# Nanobody mutants against a DUF722 protein

The target is the DUF722 domain-containing protein from Leuconostoc citreum.

Target sequence: MSDRIDKLLTDYYSGVVEMEIAMRKADLKFPVTRDENIGGGKPVNKQSRSLDDILIREDEDTVLNELTAITRRYERLKTLISTFTPEYNQIASLRYNRRRGKHTWVHISLLLHLDEKTCRARLSELKKAISDKNNLF

Starting nanobody, numbered sequentially along the chain: EVQLVESGGGLVQAGGSLRLFCAASGFSVSAYNMAWLRQAPGKRREWVALIQPDGNPNYADSVKDRFTISRDNAKNTVSLQMNSLKPEDTAIYFCARMEPGGGMLWGQGTQVTVSS

Modelled complex:
């Protein structure tokens, strides 16, 4: 079982990927400001910072590339998961939202009224589908 | 009106601890993914900790095992316990609510400064 796939699913079900997307969108709307917050006064006049303007544009290109890549991977994973019946999503959501105690295989089987072997098999099938498309994730 | 107000920031020595608080109004903190973000001078904002409606937390690798996010539904607050603080933890810390559709709202922030 690949650590990469476990992390992918953990980030997906924990809301971390959605958080990363939201952060990159915020970075595009409110780019990193240089020195203007240190003065404690009004924002710096941007028209007097031609070198800073160049640096800001480079940062925006980087953030846009990161946002595009993260969003594409998120949508691809979401689409892949949607091709399975809802119980696959339920099993994975319970397994990867929590790494301690309450969502052991025993707990998942009790919550979903499925035996443990079925729960493990469903998750294994989902992970194999992800692995088979590894270049897309 | 939705509001997020951060408090508890201050100056602390490296190795010390600090607890931040976020008072929310206009919505229930238990209904949304709630997060702590931080922004150091000259750096992009980064997420620090996330807590889902079911109470499951998640942490950025840089703070895992040192920071703990928690929620008090009765007081409608979210808090961040920060232990073993390092100078690189110096930042403005923001409490955030994840929006449906991928946006977020955040407060004015509270300054945390860790001296060496």
């Amino acid at each position: 079982m690949s650590d990469r796939i476990d992390k992918l699913l953990t980030d997906y079900y924990s809301g971390v990927v959605e958080m990363e997307i939201a952060m990159r969108k915020a970075d595009l709307k409110f780019p990193v400001t240089r020195d203007e917050n240190i003065g404690g006064g009004k924002p710096v006049n941007k028209q007097s910072r031609s070198l800073d303007d160049i640096l800001i544009r480079e940062d925006e290109d980087t953030v846009l590339n990161e946002l595009t890549a993260i969003t594409r991977r998120y949508e691809r994973l979401k689409t892949l998961i949607s091709t399975f019946t809802p119980e696959y999503n339920q099993i994975a959501s319970l397994r990867y939202n929590r790494r301690r105690g309450k969502h052991t295989w025993v707990h998942i089987s009790l919550l979903l009224h499925l035996d443990e072997k079925t729960c493990r098999a469903r998750l294994s099938e989902l992970k194999k589908a992800i692995s088979d498309k590894n270049n897309l994730f | 009106e939705v509001q997020l107000v951060e408090s508890g920031g201050g100056l602390v020595q490296a190795g010390g601890s600090l607890r931040l608080f976020c008072a929310a109004s206009g919505f229930s903190v238990s209904a949304y993914n709630m997060a702590w973000l931080r922004q150091a001078p000259g750096k992009r904002r980064e997420w620090v900790a996330l807590i889902q409606p079911d109470g499951n937390p998640n942490y950025a690798d840089s703070v895992k095992d040192r920071f703990t996010i928690s929620r008090d539904n009765a007081k409608n607050t979210v808090s961040l316990q920060m232990n073993s603080l390092k100078p690189e933890d110096t930042a403005i810390y923001f409490c955030a609510r994840m929006e449906p559709g991928g946006g977020m709202l955040w407060g004015q922030g509270t300054q945390v400064t860790v001296s060496s």

Every structure and binding effect described here is computed, not measured.

## 1. L50Y+N56Y

Q: Is the L50Y+N56Y mutant predicted to hold the target more tightly?

A: Seemingly not; its grip loosens sharply. In the binder's CDR2, L50 rests against target G15 and V16, while N56 grazes target N97 and R98. With two tyrosines, the binder cannot be placed reliably. Crowding is plausible, but neither replacement is tested alone. The starting sequence remains the template, the best design so far.

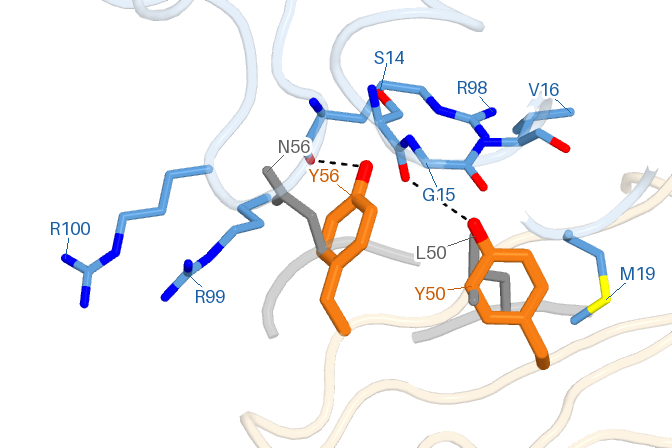
L50Y+N56Y near target G15, V16 and R98, with old side chains gray, new ones orange and target residues blue. These views use one predicted model apiece and draw its polar contacts as dashes; only those that persist from model to model count as bonds in the text.

## 2. M98K+G102A

Q: Plainly, does M98K+G102A help or harm predicted binding?

A: It harms. In CDR3, K98 keeps methionine's contacts with target E18 and M19 and adds A22, while A102 settles against target K25, which glycine only brushed. Yet the binder shifts position. Lysine's charge may be costly beside the nonpolar target M19, though alanine could also restrict the loop.

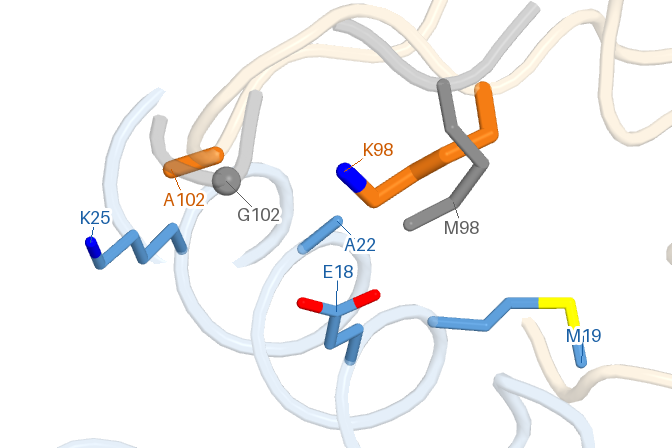
M98K+G102A with target E18, M19, A22 and K25.

## 3. E99D+G103N

Q: What is the predicted effect of E99D+G103N on binding?

A: Neutral. Neither acid at CDR3 position 99 touches the target consistently, and N103 gives up only a faint contact with target A22. The binder's G101 gains a backbone hydrogen bond to target K25 without evident benefit, so the template stays.

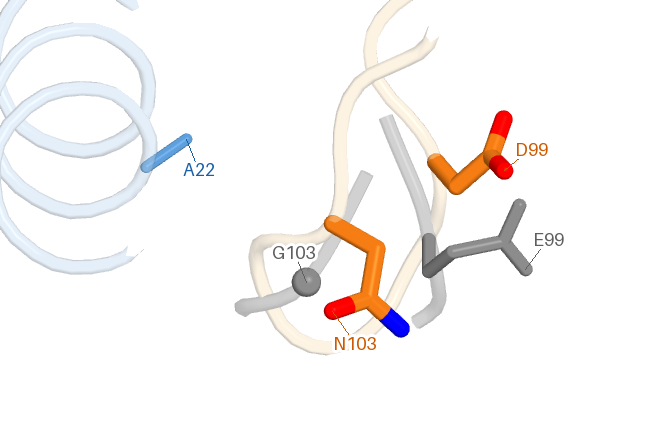
E99D+G103N with target A22.

## 4. A35Y+Q52D

Q: Is A35Y+Q52D computed to be a better, worse or equivalent binder?

A: A worse binder. In the template, A35 of CDR1 sits against target M19, and Q52 of CDR2 hydrogen-bonds to the backbone of target S14. The mutant has no dependable docked position. Tyrosine may be too large, or aspartate a poor substitute for the longer, neutral glutamine.

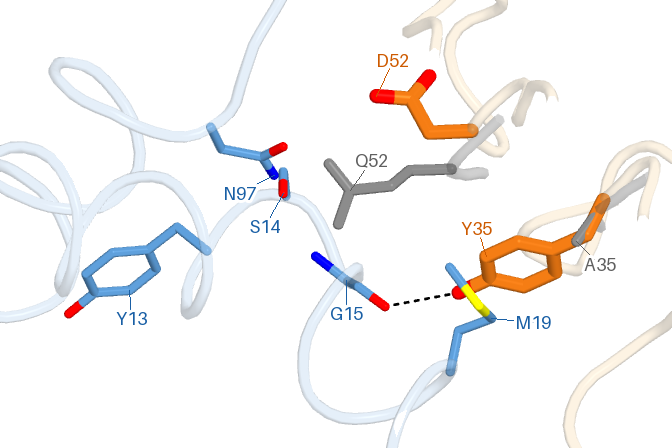
A35Y+Q52D with target S14, G15 and M19.

## 5. L50V+N56W

Q: Is L50V+N56W expected to bind less well than the template?

A: Yes, far less well. Its placement is too uncertain to reveal new contacts. The shorter valine might lose leucine's fit against target G15 and V16, and tryptophan might crowd the target loop at N97 and R98.

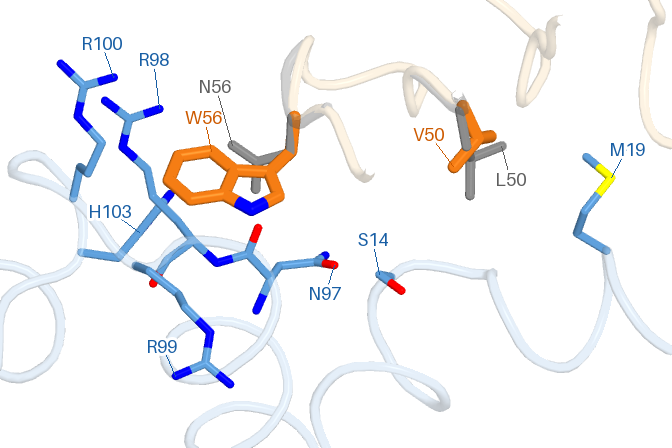
L50V+N56W laid onto the template's pose, near target S14, M19, N97 and R98.

## 6. G101R+G103N

Q: Does G101R+G103N tighten the modelled hold on the target?

A: Seemingly not; the grip stays similar. CDR3 position 101 goes from skimming target K25 to bonding with it through the binder's backbone, which requires no arginine side chain. N103 again loses a light touch on target A22. Neither replacement is kept.

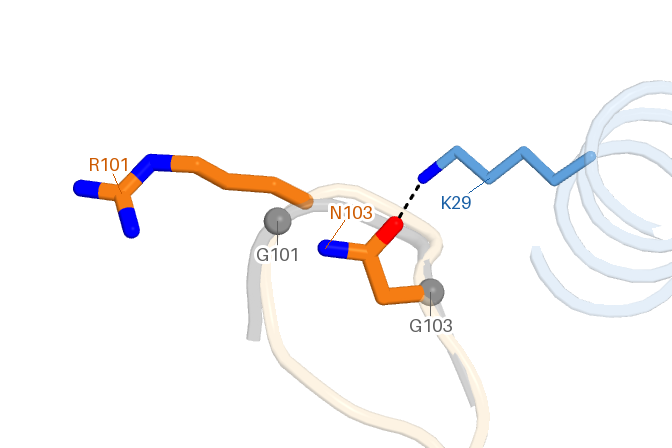
G101R+G103N near target K29, with the template laid onto the new pose.

## 7. P57N+M98L

Q: Put simply, is P57N+M98L predicted to help or harm binding?

A: It helps, and this mutant becomes the template. L98 meets target E18 and M19 as methionine did. N57 lightly touches target S14 and R98, where proline had no lasting contact. Its neighbor N56 now hydrogen-bonds to the backbone of target Y13 and nestles against S14 and N97. Removing the rigid proline may let CDR2 settle closer, although the two replacements are not separated.

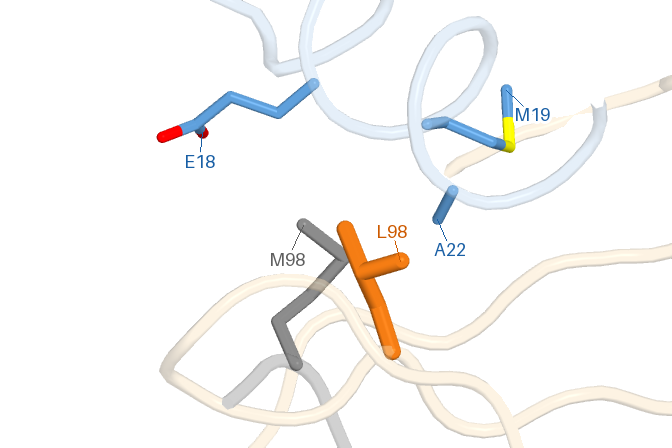
M98L with target E18, M19 and A22.

## 8. G55K+L105P

Q: How does G55K+L105P affect computed binding?

A: Negatively, and strongly so. G55 only skirted target R99, whereas K55 bonds to the backbone of target Y13 and leans on N97. But the binder moves: its D54 loses a hydrogen bond to target N97, and its N56 lets go of target Y13 and S14. Position 105 has no steady contact either way, though proline could distort CDR3.

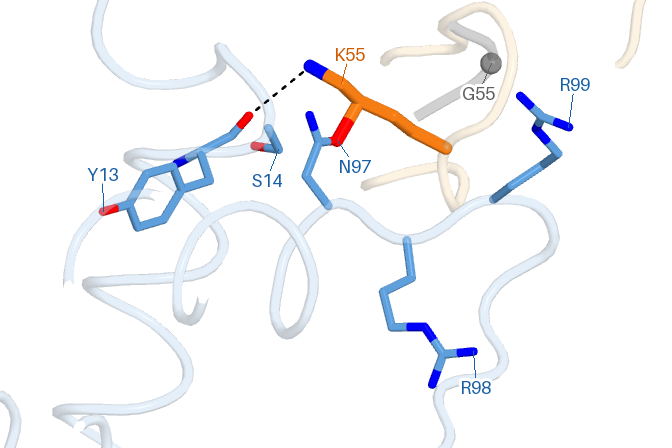
G55K with target Y13, N97 and R99.

## 9. N58I+G102L

Q: How does N58I+G102L rate in the predictions: better, worse or equivalent?

A: Worse. Isoleucine cannot make the side-chain hydrogen bonds that N58 offers target D11 and S14, and it also loses target V16. L102 reaches target E18 and I21, but the binder shifts. Its R45 loses a salt bridge to target D27, and its W47 and N56 lose hydrogen bonds to target E20 and Y13. These polar losses may outweigh the new packing.

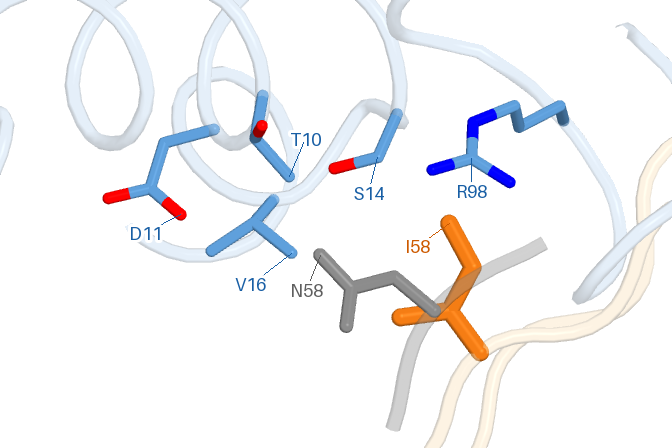
N58I with target D11, S14 and V16.

## 10. L50H+G55S

Q: Is predicted binding weaker for L50H+G55S than for the template?

A: Yes, much weaker. No trustworthy arrangement of the complex emerges. Polar histidine may suit target G15 and V16 less well than leucine does, or the CDR2 turn near target R99 may need glycine's flexibility.

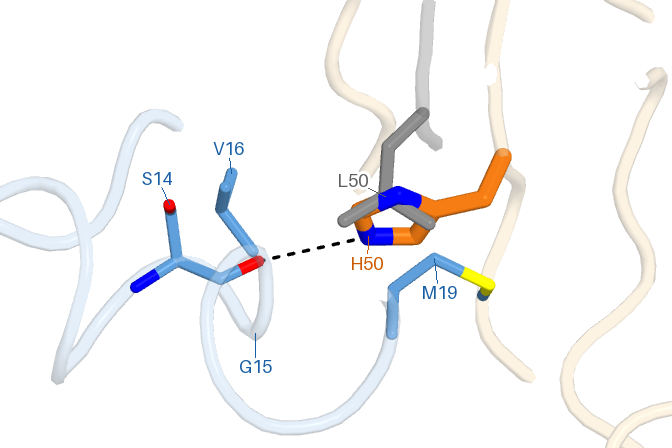
L50H with target G15, V16 and M19.

## 11. G102M+M104L

Q: Is G102M+M104L expected to grip the target more firmly?

A: Seemingly yes, and it becomes the template. Where G102 hardly reached target A22 and K25, M102 lies against target E18 and I21. L104 preserves the contacts with target M19, A22 and M23, and the binder's G101 gains a backbone hydrogen bond to target K25. Covering more of the target helix plausibly helps. Leucine at 102 reached the same residues in mutant 9, so either the accompanying replacements or methionine's flexibility may explain the difference.

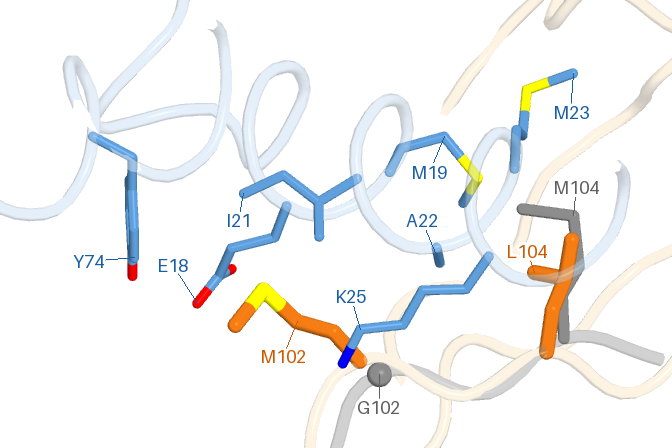
G102M+M104L with target E18, M19, I21, A22 and M23.

## 12. D54N+L104I

Q: In plain terms, does D54N+L104I help or harm modelled binding?

A: Neither, really. N54 keeps the backbone hydrogen bond to target R99 but drops the bond to N97. Of leucine's three target partners, I104 retains only A22. The binder's W47 also loses target M19, and a hydrogen bond to target R98 passes from binder N57 to N58. The contacts do not explain why these losses cost so little. The template is unchanged.

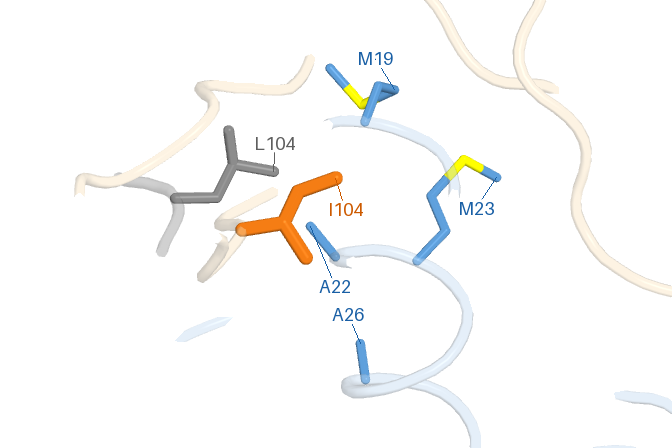
L104I with target M19, A22 and M23.

## 13. Y59V+L98M

Q: What verdict describes the predicted effect of Y59V+L98M on binding?

A: Positive. Both replacements enter the template. Position 59 has no steady target contact before or after, and the restored M98 still meets target E18 and M19. The gains lie elsewhere: binder L50 reaches target M19, and binder D61 forms a salt bridge with target K7. Binder K64 no longer sits near the like-charged target R98, though Q52 loses its hydrogen bond to target S14. Valine may act indirectly, by adjusting its neighbors.

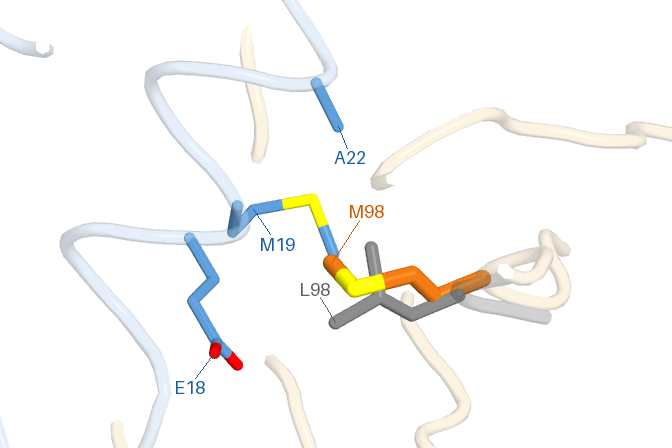
L98M with target E18, M19 and A22.

## 14. D54E+N58S

Q: Is D54E+N58S a better, worse or equivalent binder, as modelled?

A: A worse one. N58 hydrogen-bonds to target S14 and presses against V16 and R98, whereas the smaller serine merely brushes S14 and V16. E54 loses the bond to target N97. Binder Q52 regains its bond to target S14, but binder N56, N57 and D61 lose polar links to target Y13, R98 and K7, respectively. Side-chain length appears to matter in this network.

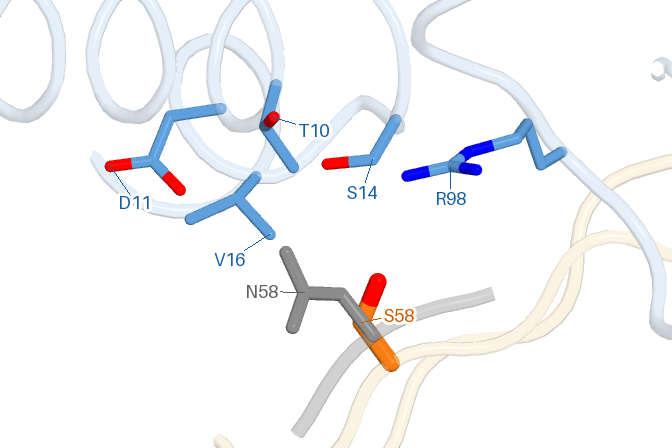
N58S with target S14, V16 and R98.

## 15. D54F+N56Y

Q: Is D54F+N56Y computed to bind less well than the template?

A: Yes, by a wide margin. F54 trades hydrogen bonds to target N97 and R99 for a glancing contact with R99. Y56 touches target N97 and makes a backbone bond to it, but loses asparagine's bonds to the backbone of target Y13 and R98. Binder N57 also loses its bond to target R98. Aromatic rings seem ill suited to this polar patch.

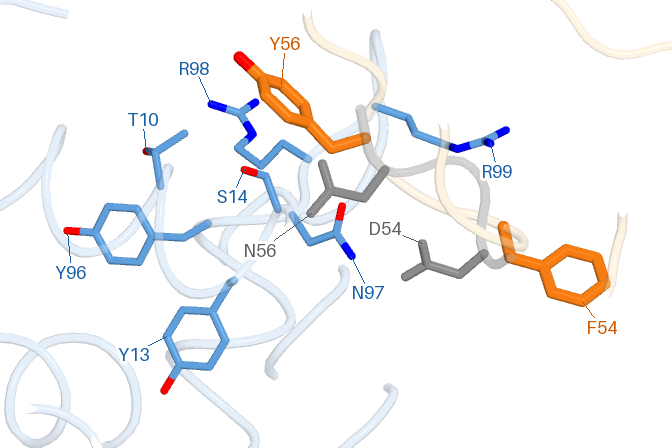
D54F+N56Y with target Y13, S14, N97, R98 and R99.

## What this target wants from a binder

The best design is mutant 13, predicted to bind far better than the start, with a confidently modelled interface. It carries P57N+Y59V+G102M+M104L.

Final sequence: EVQLVESGGGLVQAGGSLRLFCAASGFSVSAYNMAWLRQAPGKRREWVALIQPDGNNNVADSVKDRFTISRDNAKNTVSLQMNSLKPEDTAIYFCARMEPGMGLLWGQGTQVTVSS

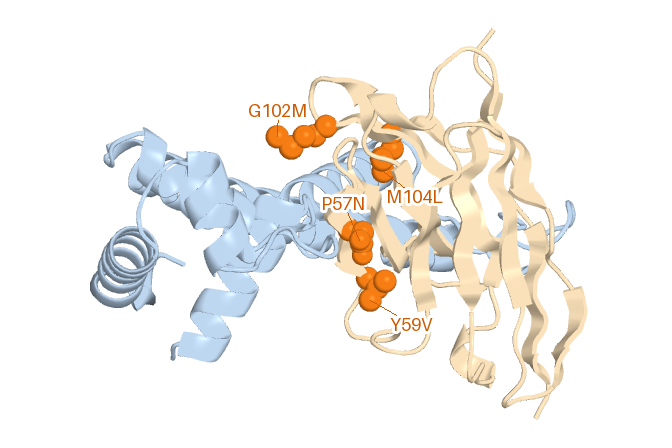
The final complex, with the target pale blue, the binder pale orange and side chains that differ from the start as orange spheres.

Along the target helix from V16 to A26, the predictions favor nonpolar binder side chains: leucine at 50, methionine or leucine at 98, and methionine at 102 paired with leucine at 104. The binder's A35 and framework L37, W47 and W106 complete that surface, while its R44 and D61 form salt bridges with target E66 and K7.

Around target Y13, S14 and N97 to R99, they favor compact hydrogen-bonding residues in CDR2: aspartate or asparagine at 54 and asparagine at 56, 57 and 58, followed by valine at 59. Binder positions 99, 101 and 103 tolerate the replacements tried.

The predictions disfavor mutants that replace the binder's L50, G55 or N58, put aromatic rings at 35, 54 or 56, or introduce lysine at 98 or proline at 105. Every mutant carries two replacements, so each of these single-position lessons is an inference.